Designing a minibinder against Helotiales Nek9

A loop tryptophan is the most distinctive residue of this site, offering a broad aromatic face on a surface dotted with charges. The target is a protein from Helotiales annotated as serine/threonine kinase Nek9, and the sequence may be just one domain of it. Nobody has made or assayed these binders, so structures and binding effects alike are predictions.

Target sequence: MMGMELWACGFNAWNQLQFTESASRADDDEPEDITTFTRVLSARGSIRIVETSFSACLVGISDGASDSPEQVKIAGFPDAFLKARLESINKNGGIPALDFTIFLRPHFSDQYLPCPEPHNNITSAGNDKIVAFTSHQLIQYPSLPAYLSNSPELTHHIPNATSLVSNHTTFTALTSSNQLLTWGDARFPSRLGRPSTPSSPSSTPSPIPASSLPETQIVKLSSNGPLTGLLTSTRDLYIWGSNPHPFIPELNPSSPSYIDPDEENPFAPVPIDIEGKDVADVAIGENHVLVLTTDGMVYGIGEGGNGQLGLRDERGRYEEWRALDVGFRKEGECGKRCVGVGAGYKCSFVLVEDV

Starting binder, 93 residues: MSERRFVIIRNLPRKLSDLGIRKIVELLGNHEVPASSLDIEEDDDDEVFGVGLSDDELSDETLDELREIIADDLDLDDDEVDDVDIELYIDRY

Computed backbone of the complex, before any changes:
């Protein structure tokens, strides 16, 4: 029987990293950031990170023993977007009302609604826009109220979209033909991974040129803050975007690893090197990035000021990849390995499985 | 015709605590939105908060409450908190 654990660190102002019931905590206790990777959840089956916000984390849990539906746990205080999604789920089966001091407790699976898919067909960006996709369309709304009243501002035909991610300013969609479409705030052209032209404006879903992309299949997108990343079936990681204080070496003009912009596409995704290792997973946080390499090591880079890099008292900003200590290897623990990473606003997650 | 309103807090002598951030979010009636969603420069300790209000200016009462939260959170005297810069930024996109 395989079990899985969720380990977390970082920003915790709404107890969004605490999934266990704590009957002994005084109501006036001040929440504190978690500065080392700490086990926050265990399950007999699998755990997946469904969604994070600045004040909440939503996870799906299975018991692994049968065809039982995935159960949902929420820690923290959900924002308006997440509340609207939970209300839709609640209409189908009555998930109890939430507050920030309680997360949903698992019961027998027939008492809970199935967990939403992690690639739900909507996402939101920090500029308040919401995008949904169907099998044939991307639909954009200027705000949450516009979404709730079905008042779209843009529709775009797109055959067989398979993934949609967003960050503070941009959206990225992957198609079944391995095409990436990007669009968003024209003030941040480097975050589109492509130049803008009259036929491919910033505000309209338009492809990153195929010559700027790897030829191999894209199997995962991750996006947050000012950055977007893609992971290929051949274990290669590419990142694009910008911020005023860059920390990704290949995107940082002050780094010896900086990759000079291509003349035809100065915003093209750049390949990321982490000690020459193959990449198994990537998670882009609001101001940091986590990478899991195929040898089971977790690397982090970027801001650590809220403990999101799990470096204990070292809360600095890092512009070089750092191998991180997840902590389960202490005391000679056997039979566990890192199998995934996640990242949120200013927090980090590692999925650990029993082997 | 989209407008977004933000409070930008600059010249903080150090980072606000998680409790301080939560009190400000509750006062402003919205959520924290990082500066990377705006075309602005910021220092490491600067903070940017989304604001749910539609006013073109922060009221004196709101400014006084913000300064009190900041002063209590960081244990600042009147002179130190007076050096903190608080402004309303209206992002039209």
């Amino acid at each position: 029987m395989m079990g899985m654990e969720l380990w977390a660190c970082g920003f915790n102002a709404w107890n969004q990293l605490q999934f266990t019931e704590s009957a002994s905590r005084a109501d006036d206790d001040e929440p504190e950031d978690i500065t080392t990777f700490t086990r926050v959840l265990s399950a007999r089956g699998s755990i997946r990170i469904v969604e994070t916000s600045f004040s909440a984390c939503l996870v799906g849990i299975s018991d692994g023993a049968s065809d039982s539906p995935e159960q949902v746990k929420i820690a923290g205080f959900p924002d308006a977007f997440l509340k609207a999604r939970l209300e839709s789920i609640n209409k189908n089966g009555g998930i109890p009302a939430l507050d920030f001091t309680i997360f949903l407790r698992p019961h027998f699976s027939d008492q809970y609604l199935p967990c939403p898919e992690p690639h739900n067909n909507i996402t939101s960006a920090g500029n308040d826009k919401i995008v949904a996709f169907t099998s044939h369309q991307l639909i954009q709304y200027p705000s949450l109220p516009a979404y709730l009243s079905n008042s779209p501002e843009l529709t775009h035909h797109i055959p067989n979209a398979t993934s949609l991610v967003s960050n503070h300013t941009t959206f990225t969609a992957l198609t079944s033909s391995n095409q990436l479409l990007t669009w968003g705030d024209a003030r941040f052209p480097s975050r589109l991974g492509r130049p803008s032209t009259p036929s491919s404006p910033s505000s309209t879903p338009s492809p990153i040129p195929a010559s700027s992309l790897p030829e191999t299949q894209i199997v995962k997108l991750s996006s947050n803050g000012p950055l977007t990343g893609l992971l290929t079936s051949t274990r290669d990681l590419y990142i694009w975007g910008s911020n005023p204080h860059p920390f990704i070496p290949e995107l940082n003009p002050s780094s010896p690893s900086y990759i000079d912009p291509d003349e035809e596409n100065p915003f093209a995704p750049v390949p990321i090197d982490i000690e020459g290792k193959d990449v198994a997973d990537v998670a882009i946080g609001e101001n940091h990035v986590l990478v899991l390499t195929t040898d089971g090591m977790v690397y982090g880079i970027g801001e650590g000021g809220n403990g999101q890099l799990g470096l204990r008292d070292e809360r600095g900003r890092y512009e070089e990849w750092r191998a991180l200590d997840v902590g389960f290897r202490k005391e000679g623990e056997c039979g566990k390995r890192c199998v995934g990473v996640g990242a949120g606003y200013k927090c980090s997650f590692v999925l650990v499985e029993d082997v | 015709m989209s407008e977004r309103r933000f409070v930008i807090i600059r010249n903080l002598p150090r980072k606000l605590s998680d409790l301080g951030i939560r009190k400000i979010v509750e006062l402003l009636g919205n959520h924290e939105v990082p500066a990377s969603s705006l075309d602005i420069e910021e220092d490491d300790d600067d903070e940017v908060f989304g604001v749910g209000l539609s006013d073109d200016e922060l009221s004196d009462e709101t400014l006084d409450e913000l300064r009190e939260i900041i002063a209590d959170d960081l244990d600042l005297d009147d002179d130190e908190v007076d050096d903190v810069d608080i402004e309303l930024y209206i992002d039209r996109y």

The binder's first helix lies against target Phe11, Ala13 and Trp14. The loop after it crosses target His168, and the first and third strands reach target Asn127 and Arg187. Each round mutates the working design, meaning the best one so far.

1. Leu19Glu + Ser36His + Tyr93Asp. Leu19, in the first helix, rests against target Glu30. Loop residue Ser36 hydrogen-bonds to target His168 and, through its backbone, Arg191, while third-strand Tyr93 contacts target Lys129, Asp185 and Arg187. Predicted affinity is much lower, and the variant cannot be placed reliably. Acids beside target acids, or a bulky ring replacing serine, could each be responsible.

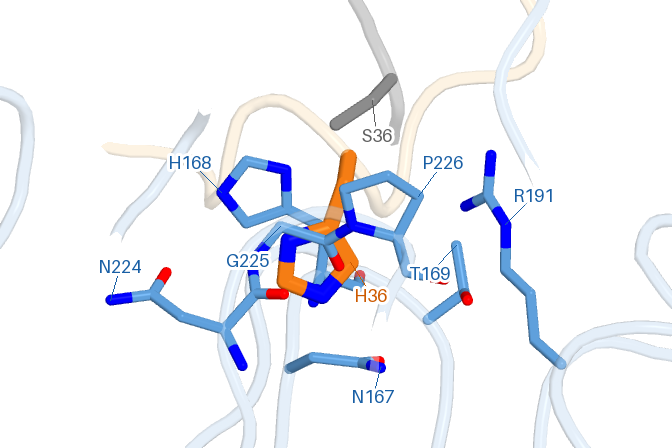
Ser36His overlaid on the earlier pose near target His168, Arg191 and Pro226, with the old side chain gray, the new one orange and target residues blue. Here and below, any dashes link polar atoms that lie close in one sampled model; a bond that most other predictions lack is treated as absent in the text.

2. Asp18Leu + Arg22Glu. Both helix residues hydrogen-bond to the backbone of target Ala13. Asp18 also bonds to that of Asn12, and Arg22 leans on target Trp14 and Pro31. The modelled interaction gets far weaker, with no dependable arrangement. Neither new side chain normally donates a hydrogen bond, and the helix plausibly loses its grip on this target loop.

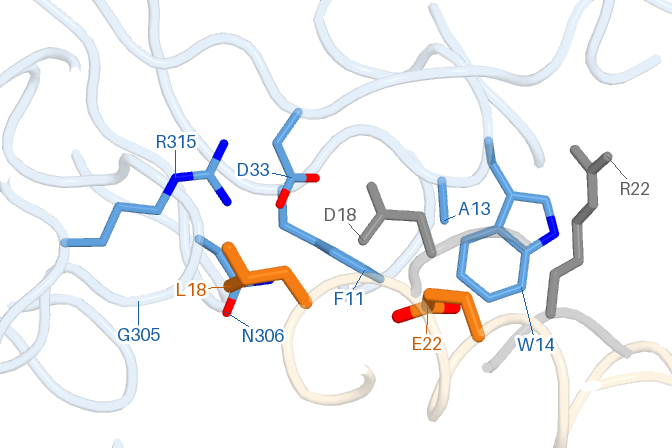
Asp18Leu + Arg22Glu superimposed on the earlier pose, beside target Phe11, Ala13, Trp14 and Asp33.

3. Leu19Tyr + Glu42Ala. Leu19 contacts target Glu30, and loop residue Glu42 only grazes target His245. The pair scores far below the working design. Its placement is uncertain, and these modest starting contacts do not explain so large a drop.

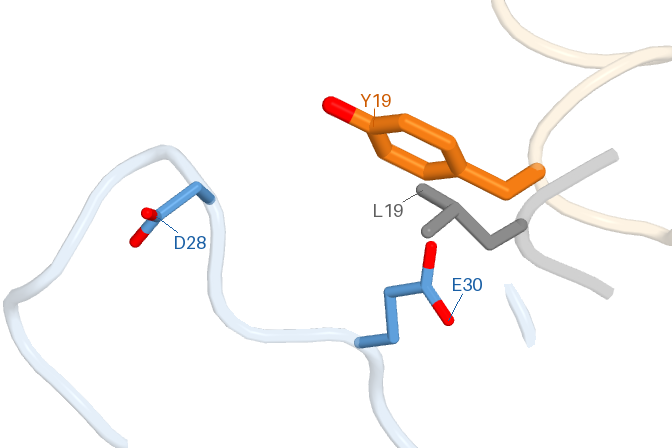
Leu19Tyr with target Asp28 and Glu30.

4. Arg4Thr + Leu19His + Asp91Trp. First-strand Arg4 hydrogen-bonds to the backbone of target Gly126, Leu19 meets target Glu30, and third-strand Asp91 forms a salt bridge with target Arg187. This set is predicted to impair binding severely, and no clear complex emerges. Threonine probably lacks arginine's reach, and tryptophan cannot supply the salt bridge.

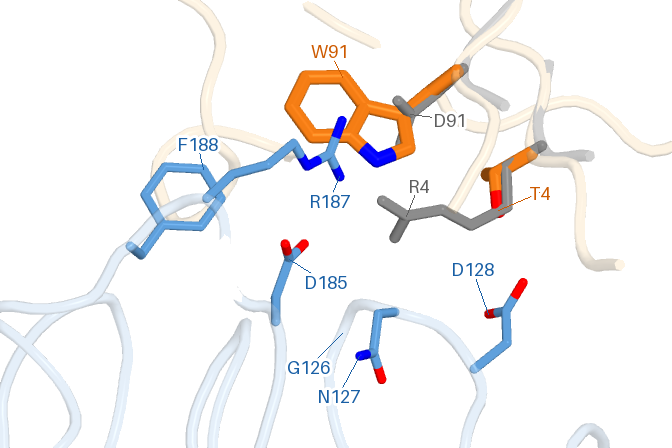
Arg4Thr + Asp91Trp overlaid on the earlier pose, near target Gly126, Asn127 and Arg187.

5. Arg4Tyr + Asp39Tyr + Glu42Ala. Arg4 engages target Gly126 and Asn127, while loop residues Asp39 and Glu42 brush target Phe188 and His245, respectively. The variant is far inferior by the score, and its contacts are unresolved. Losing the arginine's hydrogen bond is one possible cause, though the loop mutations may contribute.

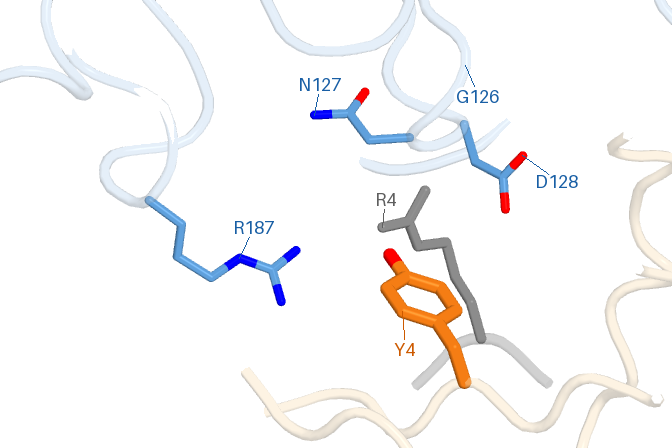
Arg4Tyr set on the earlier pose, among target Gly126, Asn127, Asp128 and Arg187.

6. Leu19Glu + Pro34Phe + Leu38Phe. Leu19 touches target Glu30. In the binder's loop, Pro34 nestles against target His168, Glu286 and Tyr345, and Leu38 skims target Phe188. Predicted affinity is far lower, leaving no trustworthy geometry. Replacing proline may loosen the loop or crowd its seat, and Glu19 may repel the neighboring target acid.

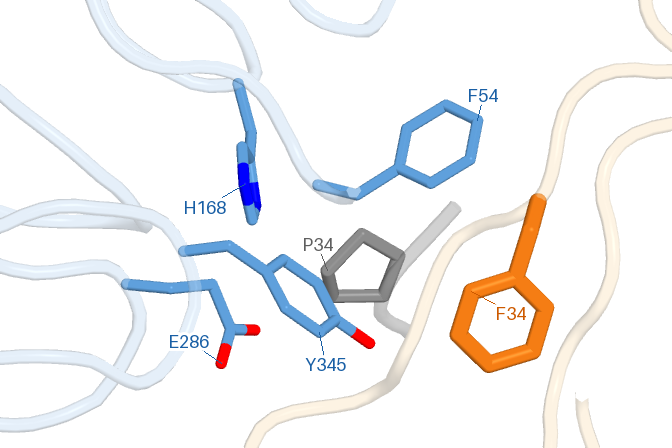
Pro34Phe overlaid on the earlier pose, with target Phe54, His168, Glu286 and Tyr345.

7. Glu32Gly + Tyr93Phe. Loop residue Glu32 hydrogen-bonds to target Tyr345, and Tyr93 lies among target Lys129, Asp185 and Arg187. Together the mutations make the modelled interaction much weaker, with no settled position for the binder. Glycine removes a bonding group and adds flexibility, while phenylalanine lacks a hydroxyl that may suit those charged neighbors. Either could matter.

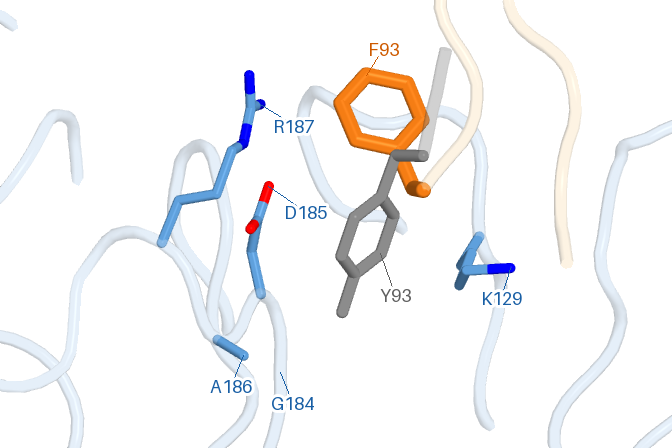
Tyr93Phe beside target Lys129, Asp185 and Arg187.

8. Ala35Val. This alanine sits between binder Pro34 and Ser36 but has no persistent target contact itself. The mutation alone scores far below the working design, and the binder's placement becomes unreliable. Direct contacts offer no explanation; perhaps a branched side chain distorts the loop that positions its neighbors.

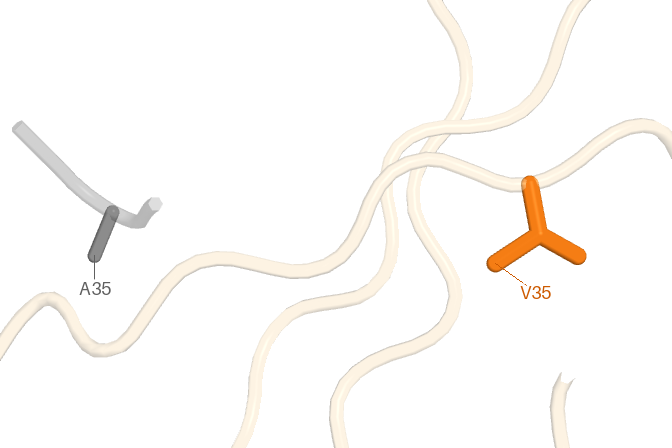
Ala35Val on the earlier pose, with no target residue near enough to draw.

9. Asp18Asn + Leu19Lys + Ile21Leu. All are in the first helix. Asp18 bonds to the target backbone but sits near the like charge of target Asp33, Leu19 meets target Glu30, and Ile21 touches target Phe11. Predicted affinity is higher, and this becomes the working design. Asn18 trades the backbone bonds for a hydrogen bond to Asp33, while Lys19 and Leu21 keep their predecessors' partners. Relieving repulsion is a likely benefit, and lysine may suit the acidic surroundings, but no mutation can be credited separately.

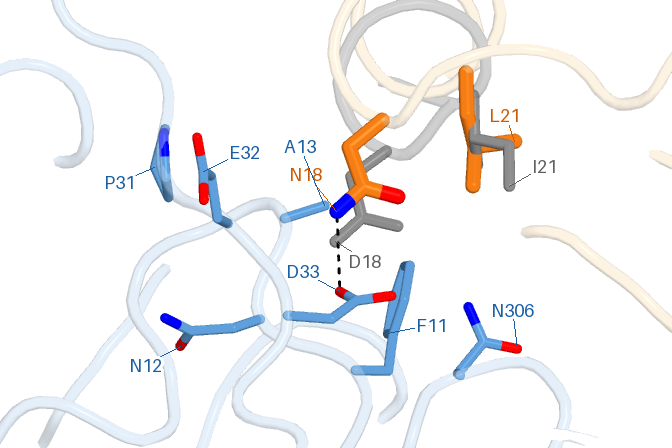
Asp18Asn + Ile21Leu with target Phe11, Asn12, Ala13 and Asp33.

10. Phe6Ile + Leu74Pro. Neither Phe6, in the first strand, nor Leu74, in a loop, holds a consistent target contact. The pair is predicted to improve binding and is carried forward. The new residues also stay off the interface. Elsewhere, binder His31 leaves target Phe54, and binder Lys15 approaches the like charge of target Lys346. These shifts do not explain the gain, which might arise within the binder's fold.

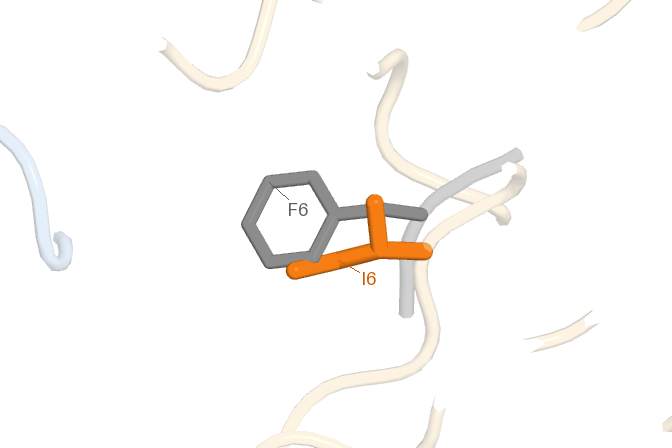
Phe6Ile, with no target residue within drawing range.

11. Arg4His + Arg22Glu + Tyr89Ser. Arg4 still bonds to target Gly126. Arg22 now forms a salt bridge with target Glu30 besides contacting Ala13 and Trp14, and third-strand Tyr89 just reaches target Arg187. By the score the result is far inferior, and its contacts cannot be trusted. Reversing the charge facing Glu30 is a plausible cause, as is shortening residue 4.

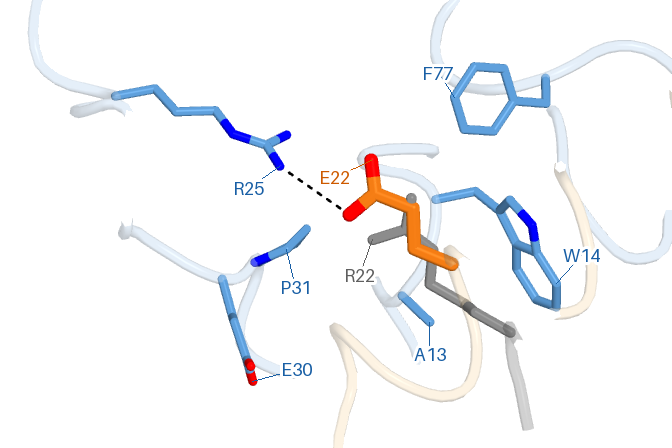
Arg22Glu near target Ala13, Trp14 and Glu30.

12. Leu27Ala. Leu27 belongs to the first helix and makes no lasting contact with the target. The modelled interaction gets stronger, so the mutation joins the working design. Ala27 makes none either, but binder Arg14 gains a salt bridge with target Glu303, binder Arg4 meets target Asp128, and binder Asn30 meets target Phe77. Binder Lys15 moves away from target Lys346, while Leu21 loses contact with target Trp14 and Phe54. The smaller side chain may let the binder settle differently.

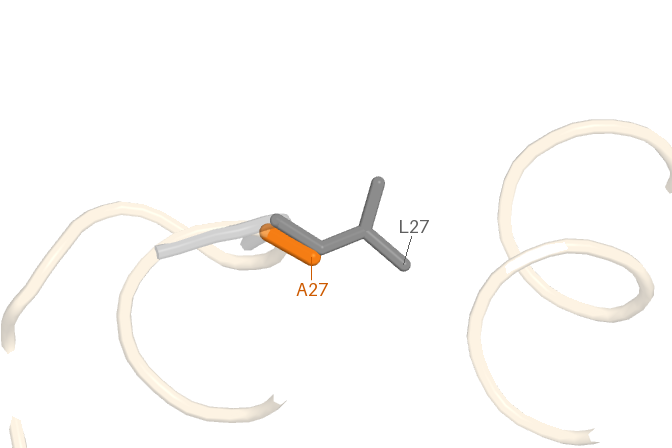
Leu27Ala, with no target residue close enough to show.

13. Arg22Phe + Tyr93Ser. Arg22 holds target Ala13, Trp14 and Glu30. Tyr93 now hydrogen-bonds to the backbone of target Asn127 and lies against Lys129 and Arg187. Predicted affinity is much lower, and no convincing complex results. Phenylalanine cannot reproduce arginine's polar bonds, and serine is probably too short to stand in for tyrosine.

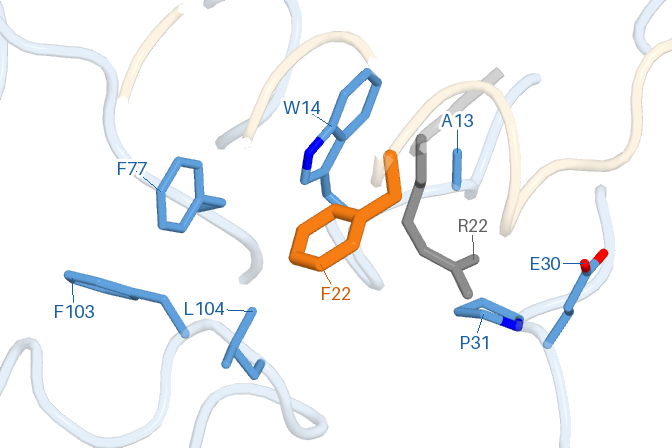
Arg22Phe among target Ala13, Trp14, Glu30 and Phe77.

14. Arg4Leu + Arg14Phe. Arg4 bonds to the backbone of target Gly126 and pairs with Asp128, while loop residue Arg14 pairs with target Glu303. The combination is predicted to impair binding greatly, leaving the docking uncertain. Exchanging both salt bridges for hydrophobic side chains is the likely reason.

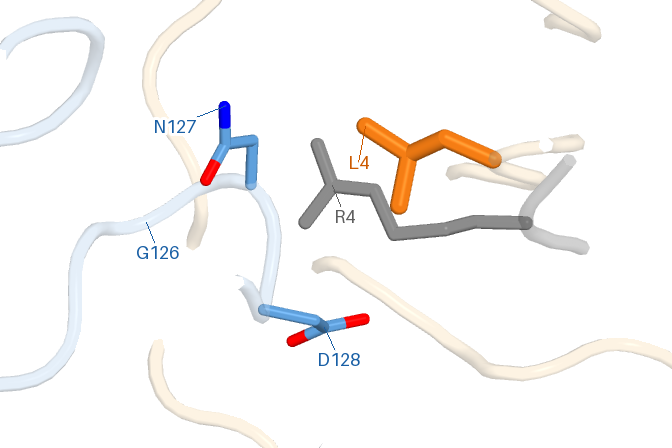
Arg4Leu beside target Gly126, Asn127 and Asp128.

The best design is the one from round 12, which scores far above the start and carries Phe6Ile + Asp18Asn + Leu19Lys + Ile21Leu + Leu27Ala + Leu74Pro.

Final sequence: MSERRIVIIRNLPRKLSNKGLRKIVEALGNHEVPASSLDIEEDDDDEVFGVGLSDDELSDETLDELREIIADDPDLDDDEVDDVDIELYIDRY

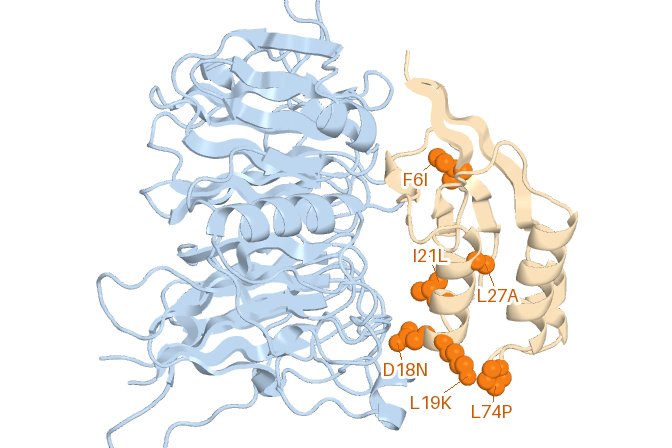
The whole final complex, with the target pale blue, the binder pale orange and side chains that differ from the start as orange spheres.

For this target, the predictions favor arginines at binder positions 4, 14 and 22, facing target Asp128, Glu303 and Glu30, and an acid at 91 facing target Arg187. Along the helix, they favor a neutral hydrogen-bond donor at 18, lysine at 19, and aliphatic residues at 21 and 25 against target Phe11, Trp14 and Phe54. The preferred loop keeps compact Pro34, Ala35, Ser36 and Ser37 by target His168, and position 93 keeps tyrosine's ring and hydroxyl. Away from the interface, alanine is favored over leucine at 27.

The predictions argue against acids beside target acids, added bulk at positions 34 to 36, and replacing the interface arginines or Tyr93. Only Ala35Val and Leu27Ala are tried alone, so the other preferences are inferences from combined mutations and modelled contacts.